The site on this Paenibacillus helix-turn-helix domain-containing protein posed a problem of mixed chemistry. Much of it was a helical surface where greasy side chains sat among small polar ones and exposed backbone, with lysines and an arginine around it. A binder had to cover the nonpolar parts while compensating any polar groups it took out of water.

Target sequence: MNGTEFGAYLKQLRKRKGLTMMDVKDLCGISTPYMSQLETGYKGVLPSPEILRKLSAALGVTHIGMMIKAGHVTEDEVLTMRREHGIYD

Starting design, a 90-residue minibinder: GKEKEKTAKYFIDLLEDKADDDDIKKMAKKIKKMSDEEKVKAVLEWLEELKKETGDPDVKKAYDAFQNGEDPKVLAKIMASMFYPGSSLQ

Co-folded model of the target and the binder:
């Protein structure tokens, strides 16, 4: 996803849970102005894995799923790691 | 001083008018009712938090310009543009 698409995804998740931006700040510490920039895709910059950990926890989705959407890892990389990690057991 | 108060006022008015997000508009309306001194403190807090979280040099420039009381109308527009739908690029 590009920054604008990812921002819209974040907003949809937040609205779906009925959370305000202040609720997100209370849950995970991301400030309201920063959350606003993320949701609008300001400068197209995608959040770091550390920020995504906070967002995923607050918004009720997996960190790895959000990492894939933000382009930090690919589904193929995740599938390869799962096979190595003991899919056979 | 007075320049910071003007900048804070212009910025908050622009957010209330231009922001698409209801939470941002509601916050702008709340800040708009504050005293001039309280508005300046709220805006400064916003810029400080954003500066720390993003490390964005444009946010740092806006923070420094706000503290120095630089050109209120121009600065308020620059600051407010950070919170519009970003893809409105032109």
């Amino acid at each position: 996803m590009n920054g604008t698409e990812f921002g819209a995804y974040l907003k949809q998740l937040r609205k779906r849970k009925g959370l305000t931006m202040m609720d997100v700040k209370d849950l995970c510490g991301i400030s309201t102005p920063y959350m606003s920039q993320l949701e609008t895709g300001y400068k197209g910059v995608l959040p770091s894995p550390e920020i995504l950990r906070k967002l995923s926890a607050a918004l009720g989705v997996t960190h790895i799923g959000m990492m894939i959407k933000a382009g930090h890892v690919t589904e193929d990389e995740v599938l390869t790691m799962r096979r190595e990690h003991g899919i056979y057991d | 001083g007075k320049e910071k108060e003007k900048t804070a006022k212009y910025f908050i008015d622009l957010l209330e008018d231009k922001a698409d997000d209801d939470d941002i508009k509601k916050m702008a309306k709340k800040i708009k009712k504050m005293s001039d001194e309280e508005k300046v403190k709220a805006v400064l807090e916003w810029l400080e938090e954003l500066k720390k979280e993003t490390g964005d040099p444009d946010v740092k420039k806006a923070y420094d310009a706000f503290q120095n009381g630089e050109d209120p109308k121009v600065l308020a527009k620059i600051m407010a543009s950070m919170f519009y739908p970003g893809s409105s690029l032109q």

Every structure here, and everything described as an effect on binding, was a computational prediction rather than a measurement.

In the starting model, binder helix 3 lay against target S31, P33, Y34 and Q37, while helices 2 and 5 touched the neighbouring surface. Acidic binder residues paired with target K11, R14, K25 and K43. Substitutions below are always in the binder, and each design was built on and compared with the reference, meaning the best design up to that point.

## Design 1

For the D23Q/E53L/M82W variant, predicted affinity fell far below that of the starting design. No reliable pose emerged, so only the old contacts could guide interpretation. Binder D23, in helix 2, had formed a salt bridge with target R14 and a hydrogen bond to the M21 backbone. E53, in helix 3, had hydrogen-bonded to both the side chain and backbone of target S31. Glutamine removed the first charge and leucine could make neither S31 bond, while tryptophan added bulk beside target Y42. Any of these could have contributed.

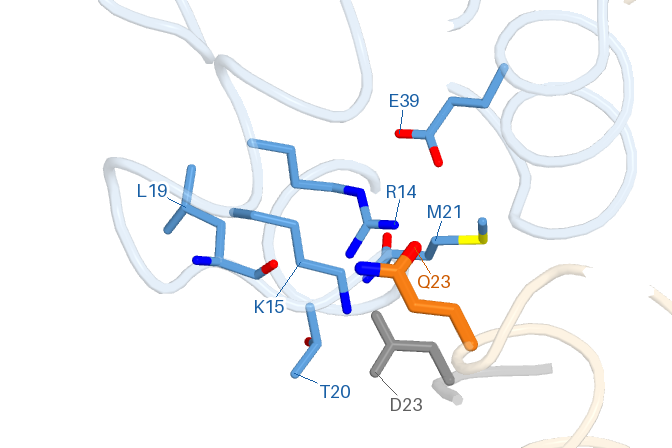
D23Q laid onto the earlier pose near target R14, T20 and M21, with the old side chain gray, the new one orange and target residues blue. These views use one predicted model apiece and draw its polar contacts as dashes; the description keeps to bonds found in a majority of the models.

## Design 2

The I24M/M82L/Y84I form was predicted to perform better than the reference. Binder M24 packed against target M21 and S36, as the isoleucine had. In helix 5, L82 gave up the methionine's packing on target Y42 and made a backbone hydrogen bond to Q37, while loop position 84 had no persistent contact before or after. Elsewhere, binder D23 lost its bond to the target backbone and D58 its packing on target K43. Helix 5 may have seated better, but no single substitution could be credited. This became the reference.

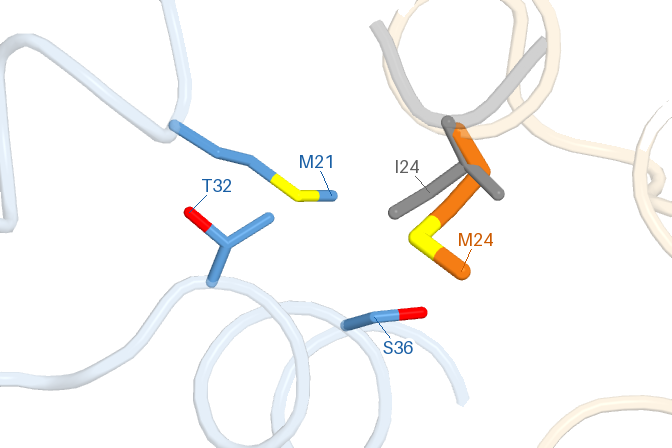
I24M beside target M21, T32 and S36.

## Design 3

With W46R/L50V/D56E, modelled binding deteriorated sharply, and the complex could not be placed with confidence. In helix 3, binder W46 had rested on target P33, and L50 on P33, Y34 and Q37. Arginine put a charge where an aromatic face had covered proline, and valine shortened the neighbouring contact, so I suspected damage to this nonpolar patch. D56E kept the loop's charge but could have altered its salt bridge to target K43.

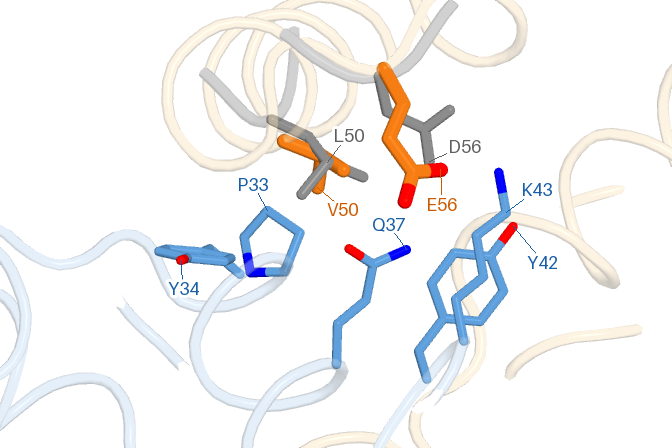
L50V and D56E laid onto the earlier pose, with target P33, Y34, Q37 and K43.

## Design 4

Predicted affinity after D21E/W46H/E49L was greatly reduced. The longer binder E21 retained the loop's salt bridges to target K11 and R14 and added one to K15. However, the smaller H46 only grazed target P33, and L49, in helix 3, kept its packing on target S31 but lost the salt bridge to K25. Helix 2 contacts also rearranged. The extra ion pair apparently could not make up for the other changes.

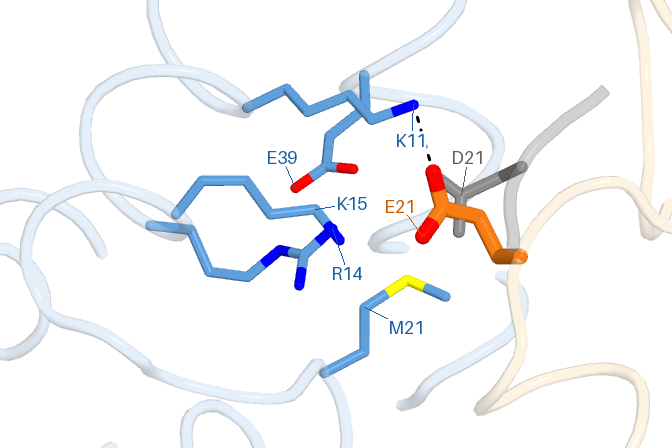
D21E among target K11, R14, K15, M21 and E39.

## Design 5

With V43A/K60Q/F83V, binding was expected to be better than the reference's. Binder positions 43 and 60, in helices 3 and 4, made no lasting target contact in either form. In helix 5, F83 had packed on target P33 and Q37; valine kept P33 and gained a backbone hydrogen bond to S36. Perhaps the smaller side chain let the main chain approach, though it was never tested alone. Binder D21 also gained a salt bridge to target K15, and binder M27 reached target M22, while M24 loosened its packing. All three substitutions were carried forward.

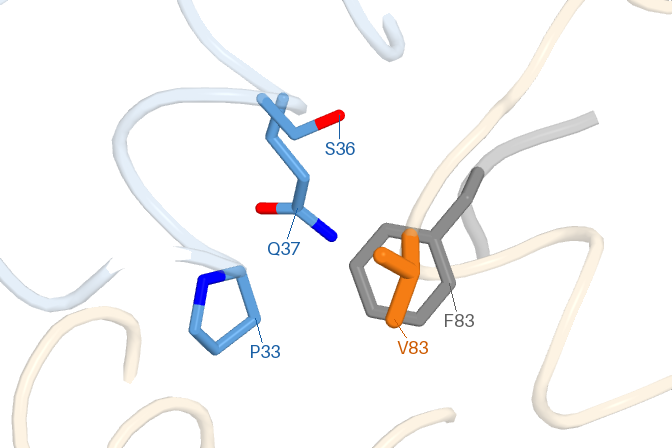
F83V next to target P33, S36 and Q37.

## Design 6

M24I/E49L/L82I pushed predicted binding downward. Restoring isoleucine at binder position 24 turned a glancing contact with target M21 into packing. I82 kept the backbone bond to target Q37 but lost Y42, and L49 again gave up the salt bridge to target K25. That ion pair was a plausible cause, although the lost tyrosine contact could also have mattered.

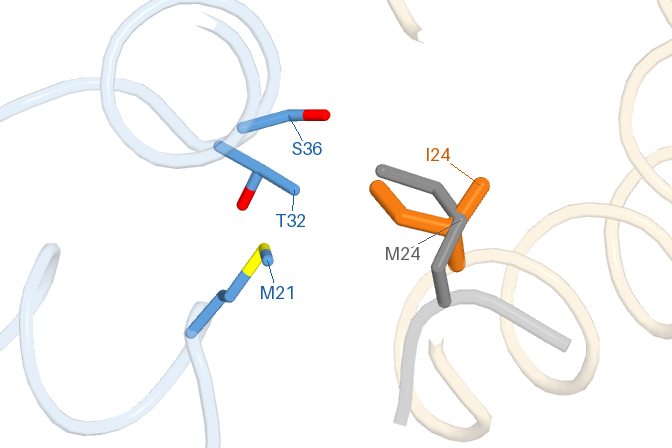
M24I near target M21, T32 and S36.

## Design 7

For D21S/E49K/L50F, computed affinity fell steeply, leaving no trustworthy pose. Serine removed the binder carboxylate that had engaged target K11, R14 and K15, and lysine put a positive charge where E49 had paired with target K25. Phenylalanine also demanded more room against target P33 and Y34. Both electrostatics and fit probably suffered.

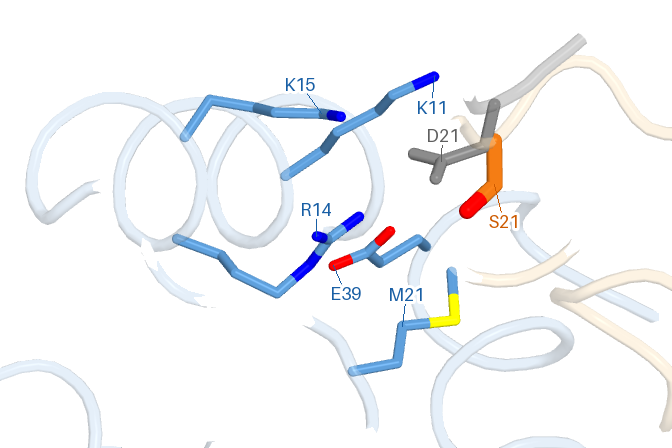
D21S laid onto the earlier pose, facing target K11, R14 and K15.

## Design 8

The L50I/D56E/L82M form performed far worse than the reference in the prediction, with no dependable pose. These were conservative substitutions at binder positions that had contacted target P33, Y34, Q37, Y42 and K43. Isoleucine branches closer to the backbone than leucine, and glutamate reaches farther than aspartate, so geometry may have mattered. Methionine at 82 had been compatible with the starting pose, making it a less obvious suspect.

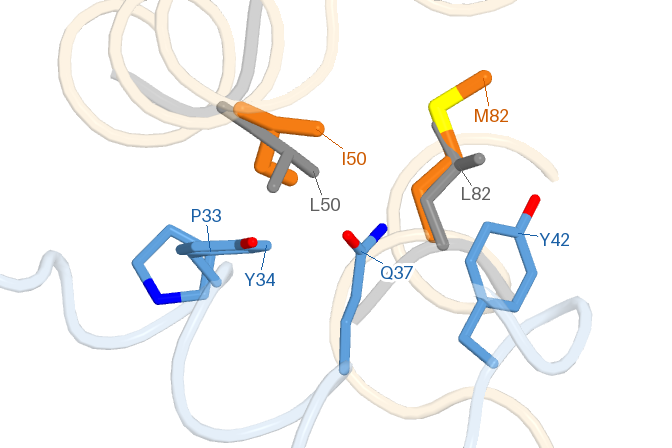
L50I and L82M with target P33, Y34, Q37 and Y42.

## Design 9

For M24Y/L50V/L82F, modelled binding deteriorated greatly. Binder Y24 packed on target M21 and S36 and hydrogen-bonded to the serine. V50 still touched target P33 and Y34 but no longer reached Q37. F82 left target Y42 for P33 and Q37, its backbone now bonding to S36, and binder M27 and P85 lost packing. My inference was that the new rings disturbed the fit while valine underfilled leucine's place.

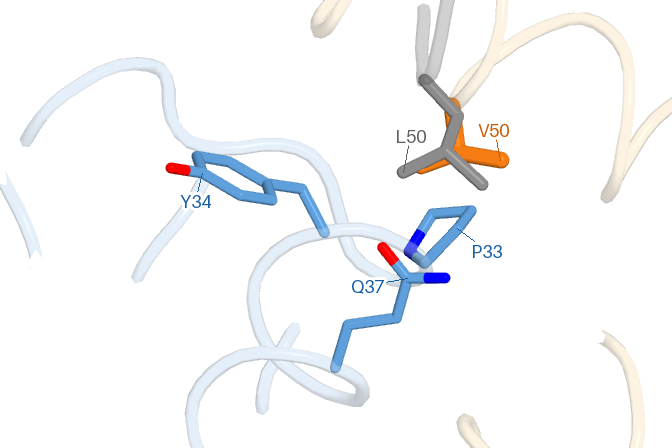
L50V against target P33, Y34 and Q37.

## Design 10

Predicted affinity after D23W/E53T/S81M was much reduced, and the pose was unresolved. Tryptophan could not replace binder D23's salt bridge to target R14, and threonine was probably too short to reproduce E53's hydrogen bonds to target S31. S81, in helix 5, had only brushed target Y42. As in design 1, positions 23 and 53 changed together, so their effects could not be separated.

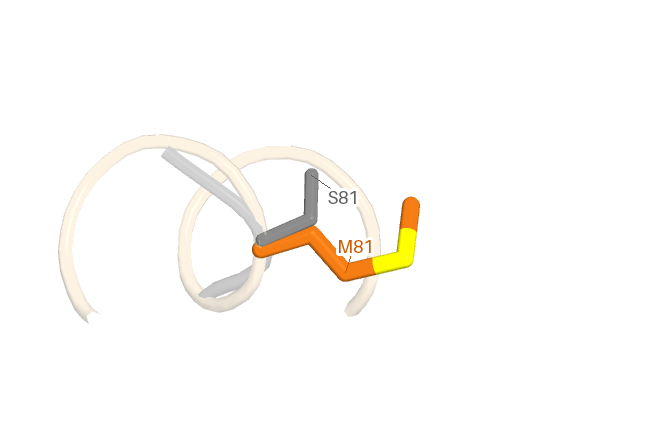
S81M laid onto the earlier pose, with no target residue near enough to be drawn.

## Design 11

With D21W/M24N/L50I, binding was expected to be far poorer, and no convincing pose was found. Tryptophan removed the binder's charge from the target's K11, R14 and K15 cluster, while asparagine put a polar group near target M21. Isoleucine again replaced the leucine on target P33 and Y34, adding to the suspicion that shape mattered there.

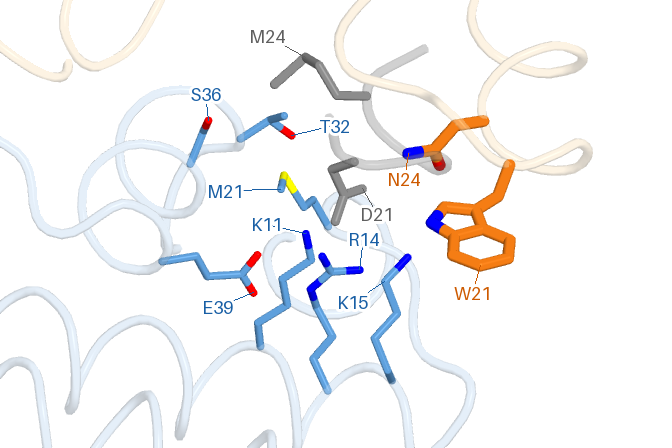
D21W and M24N laid onto the earlier pose near target K11, R14, K15, M21 and S36.

## Design 12

E53L/T54S/D56L pushed predicted binding far downward. Binder L53 packed on target Y34 and I51 but lost both hydrogen bonds to S31. Next to it in helix 3, S54 traded threonine's packing on target Y34 for a hydrogen bond to Q37. L56 touched target Y42, K43 and V45 at the cost of the K43 salt bridge, and binder D21 lost its pairing with target K15. The added nonpolar contact seemed a poor exchange for these polar interactions.

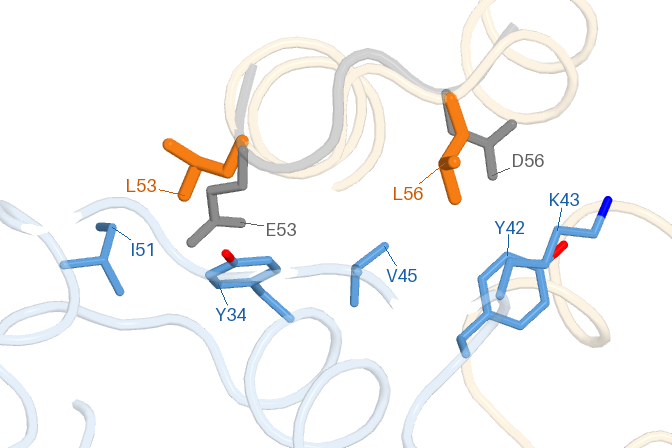
E53L and D56L near target Y34, Y42, K43, V45 and I51, with the old binder laid onto the new pose.

## Design 13

For the E49A/L82K/V83I variant, predicted affinity fell. Binder A49 lost the salt bridge to target K25 and most of its contact with S31. K82 kept the backbone bond to target Q37 and hydrogen-bonded to Y42, but brought its positive charge close to target K43. I83 reproduced valine's contacts, so the two charge changes were the likelier explanation.

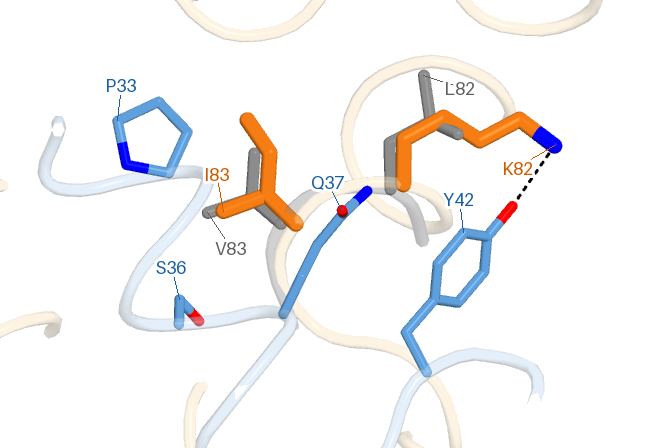
V83I and L82K beside target P33, S36, Q37 and Y42.

## Design 14

The M27I/L44K/G86P form was predicted to outperform the reference. In helix 2, binder M27 had packed on target M22 and T32, whereas isoleucine only skimmed T32. Positions 44, in helix 3, and 86, in a loop, had no consistent target contact either way. Binder M24 regained packing on target M21, and P85 lost target Y42. The contacts did not explain the gain, though proline might have stiffened the loop. This became the reference.

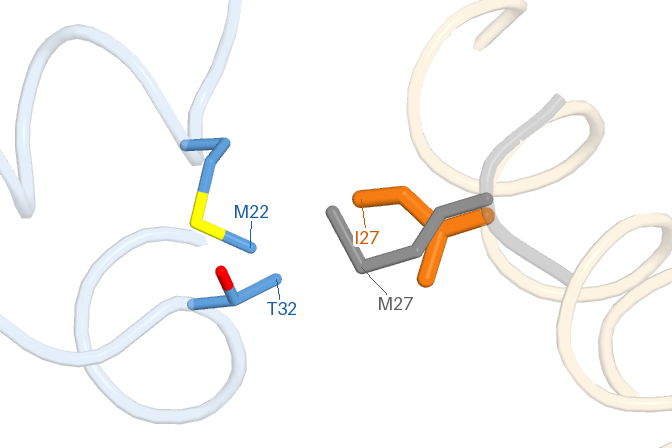
M27I near target M22 and T32.

## Design 15

With K52N/M79I/S81A, modelled binding held steady. Binder positions 52, in helix 3, and 79, in helix 5, had no stable target contact before or after, and A81 brushed target Y42 just as serine had. These positions appeared peripheral, and the reference was retained.

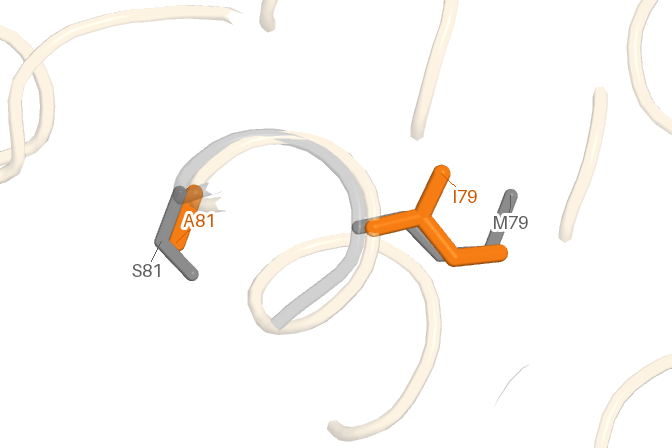
S81A and M79I, with no target residue near enough to be drawn.

## Design 16

Predicted affinity after W46A/E49L/P85Q was sharply reduced. Binder W46 had covered target T32 and P33, whereas alanine scarcely reached P33. L49 once more lost the salt bridge to target K25, while Q85 kept the loop's packing on target T40. The pose shifted, and binder D23 and M24 lost contacts with target M21, suggesting that weakening helix 3 had unsettled helix 2 as well.

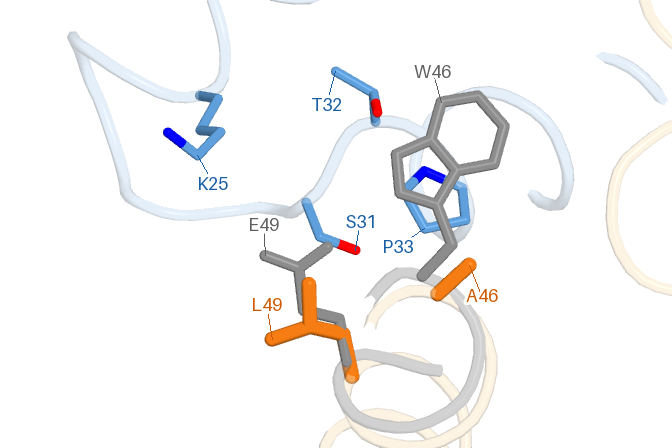
E49L and W46A facing target K25, S31, T32 and P33.

## What the predictions favor

The best overall was design 14, with a confidently modelled interface and predicted binding far better than the start. It carried I24M/M27I/V43A/L44K/K60Q/M82L/F83V/Y84I/G86P.

Final sequence: GKEKEKTAKYFIDLLEDKADDDDMKKIAKKIKKMSDEEKVKAAKEWLEELKKETGDPDVQKAYDAFQNGEDPKVLAKIMASLVIPPSSLQ

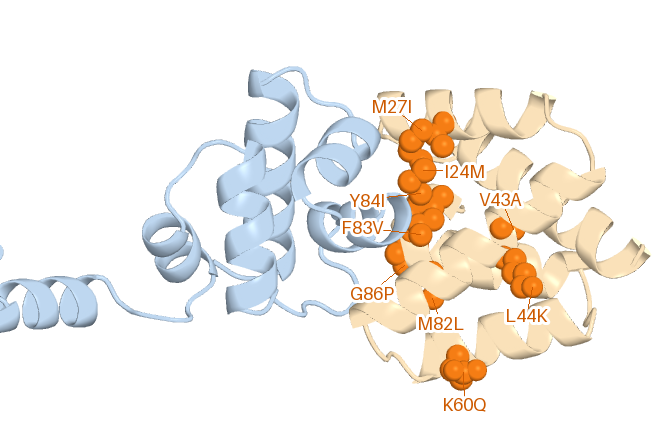
The whole final complex, with the target pale blue, the binder pale orange and side chains that differ from the start as orange spheres.

Because substitutions always came in groups, preferences at single positions remain inferences. The predictions favored a nonpolar centre, with a large aromatic, binder W46, over target T32 and P33, and leucine at 50 against target P33, Y34 and Q37. Binder T54 added packing on Y34. Every design that replaced W46 or L50 fared far worse, even with isoleucine for leucine.

Around that centre they favored carboxylates: binder D21 at target K11, R14 and K15, D23 at R14, E49 at K25, and D56 and D58 at K43, with E53 hydrogen-bonding to target S31. At the edges, the preferred models had binder M24 on target M21 and moderate aliphatic side chains at 82 and 83, whose backbone bonded to target Q37 and S36. The changes to avoid were reshaping the central pair, neutralizing or lengthening the acids, placing lysine near target K25 or K43, and putting a large ring at binder position 82.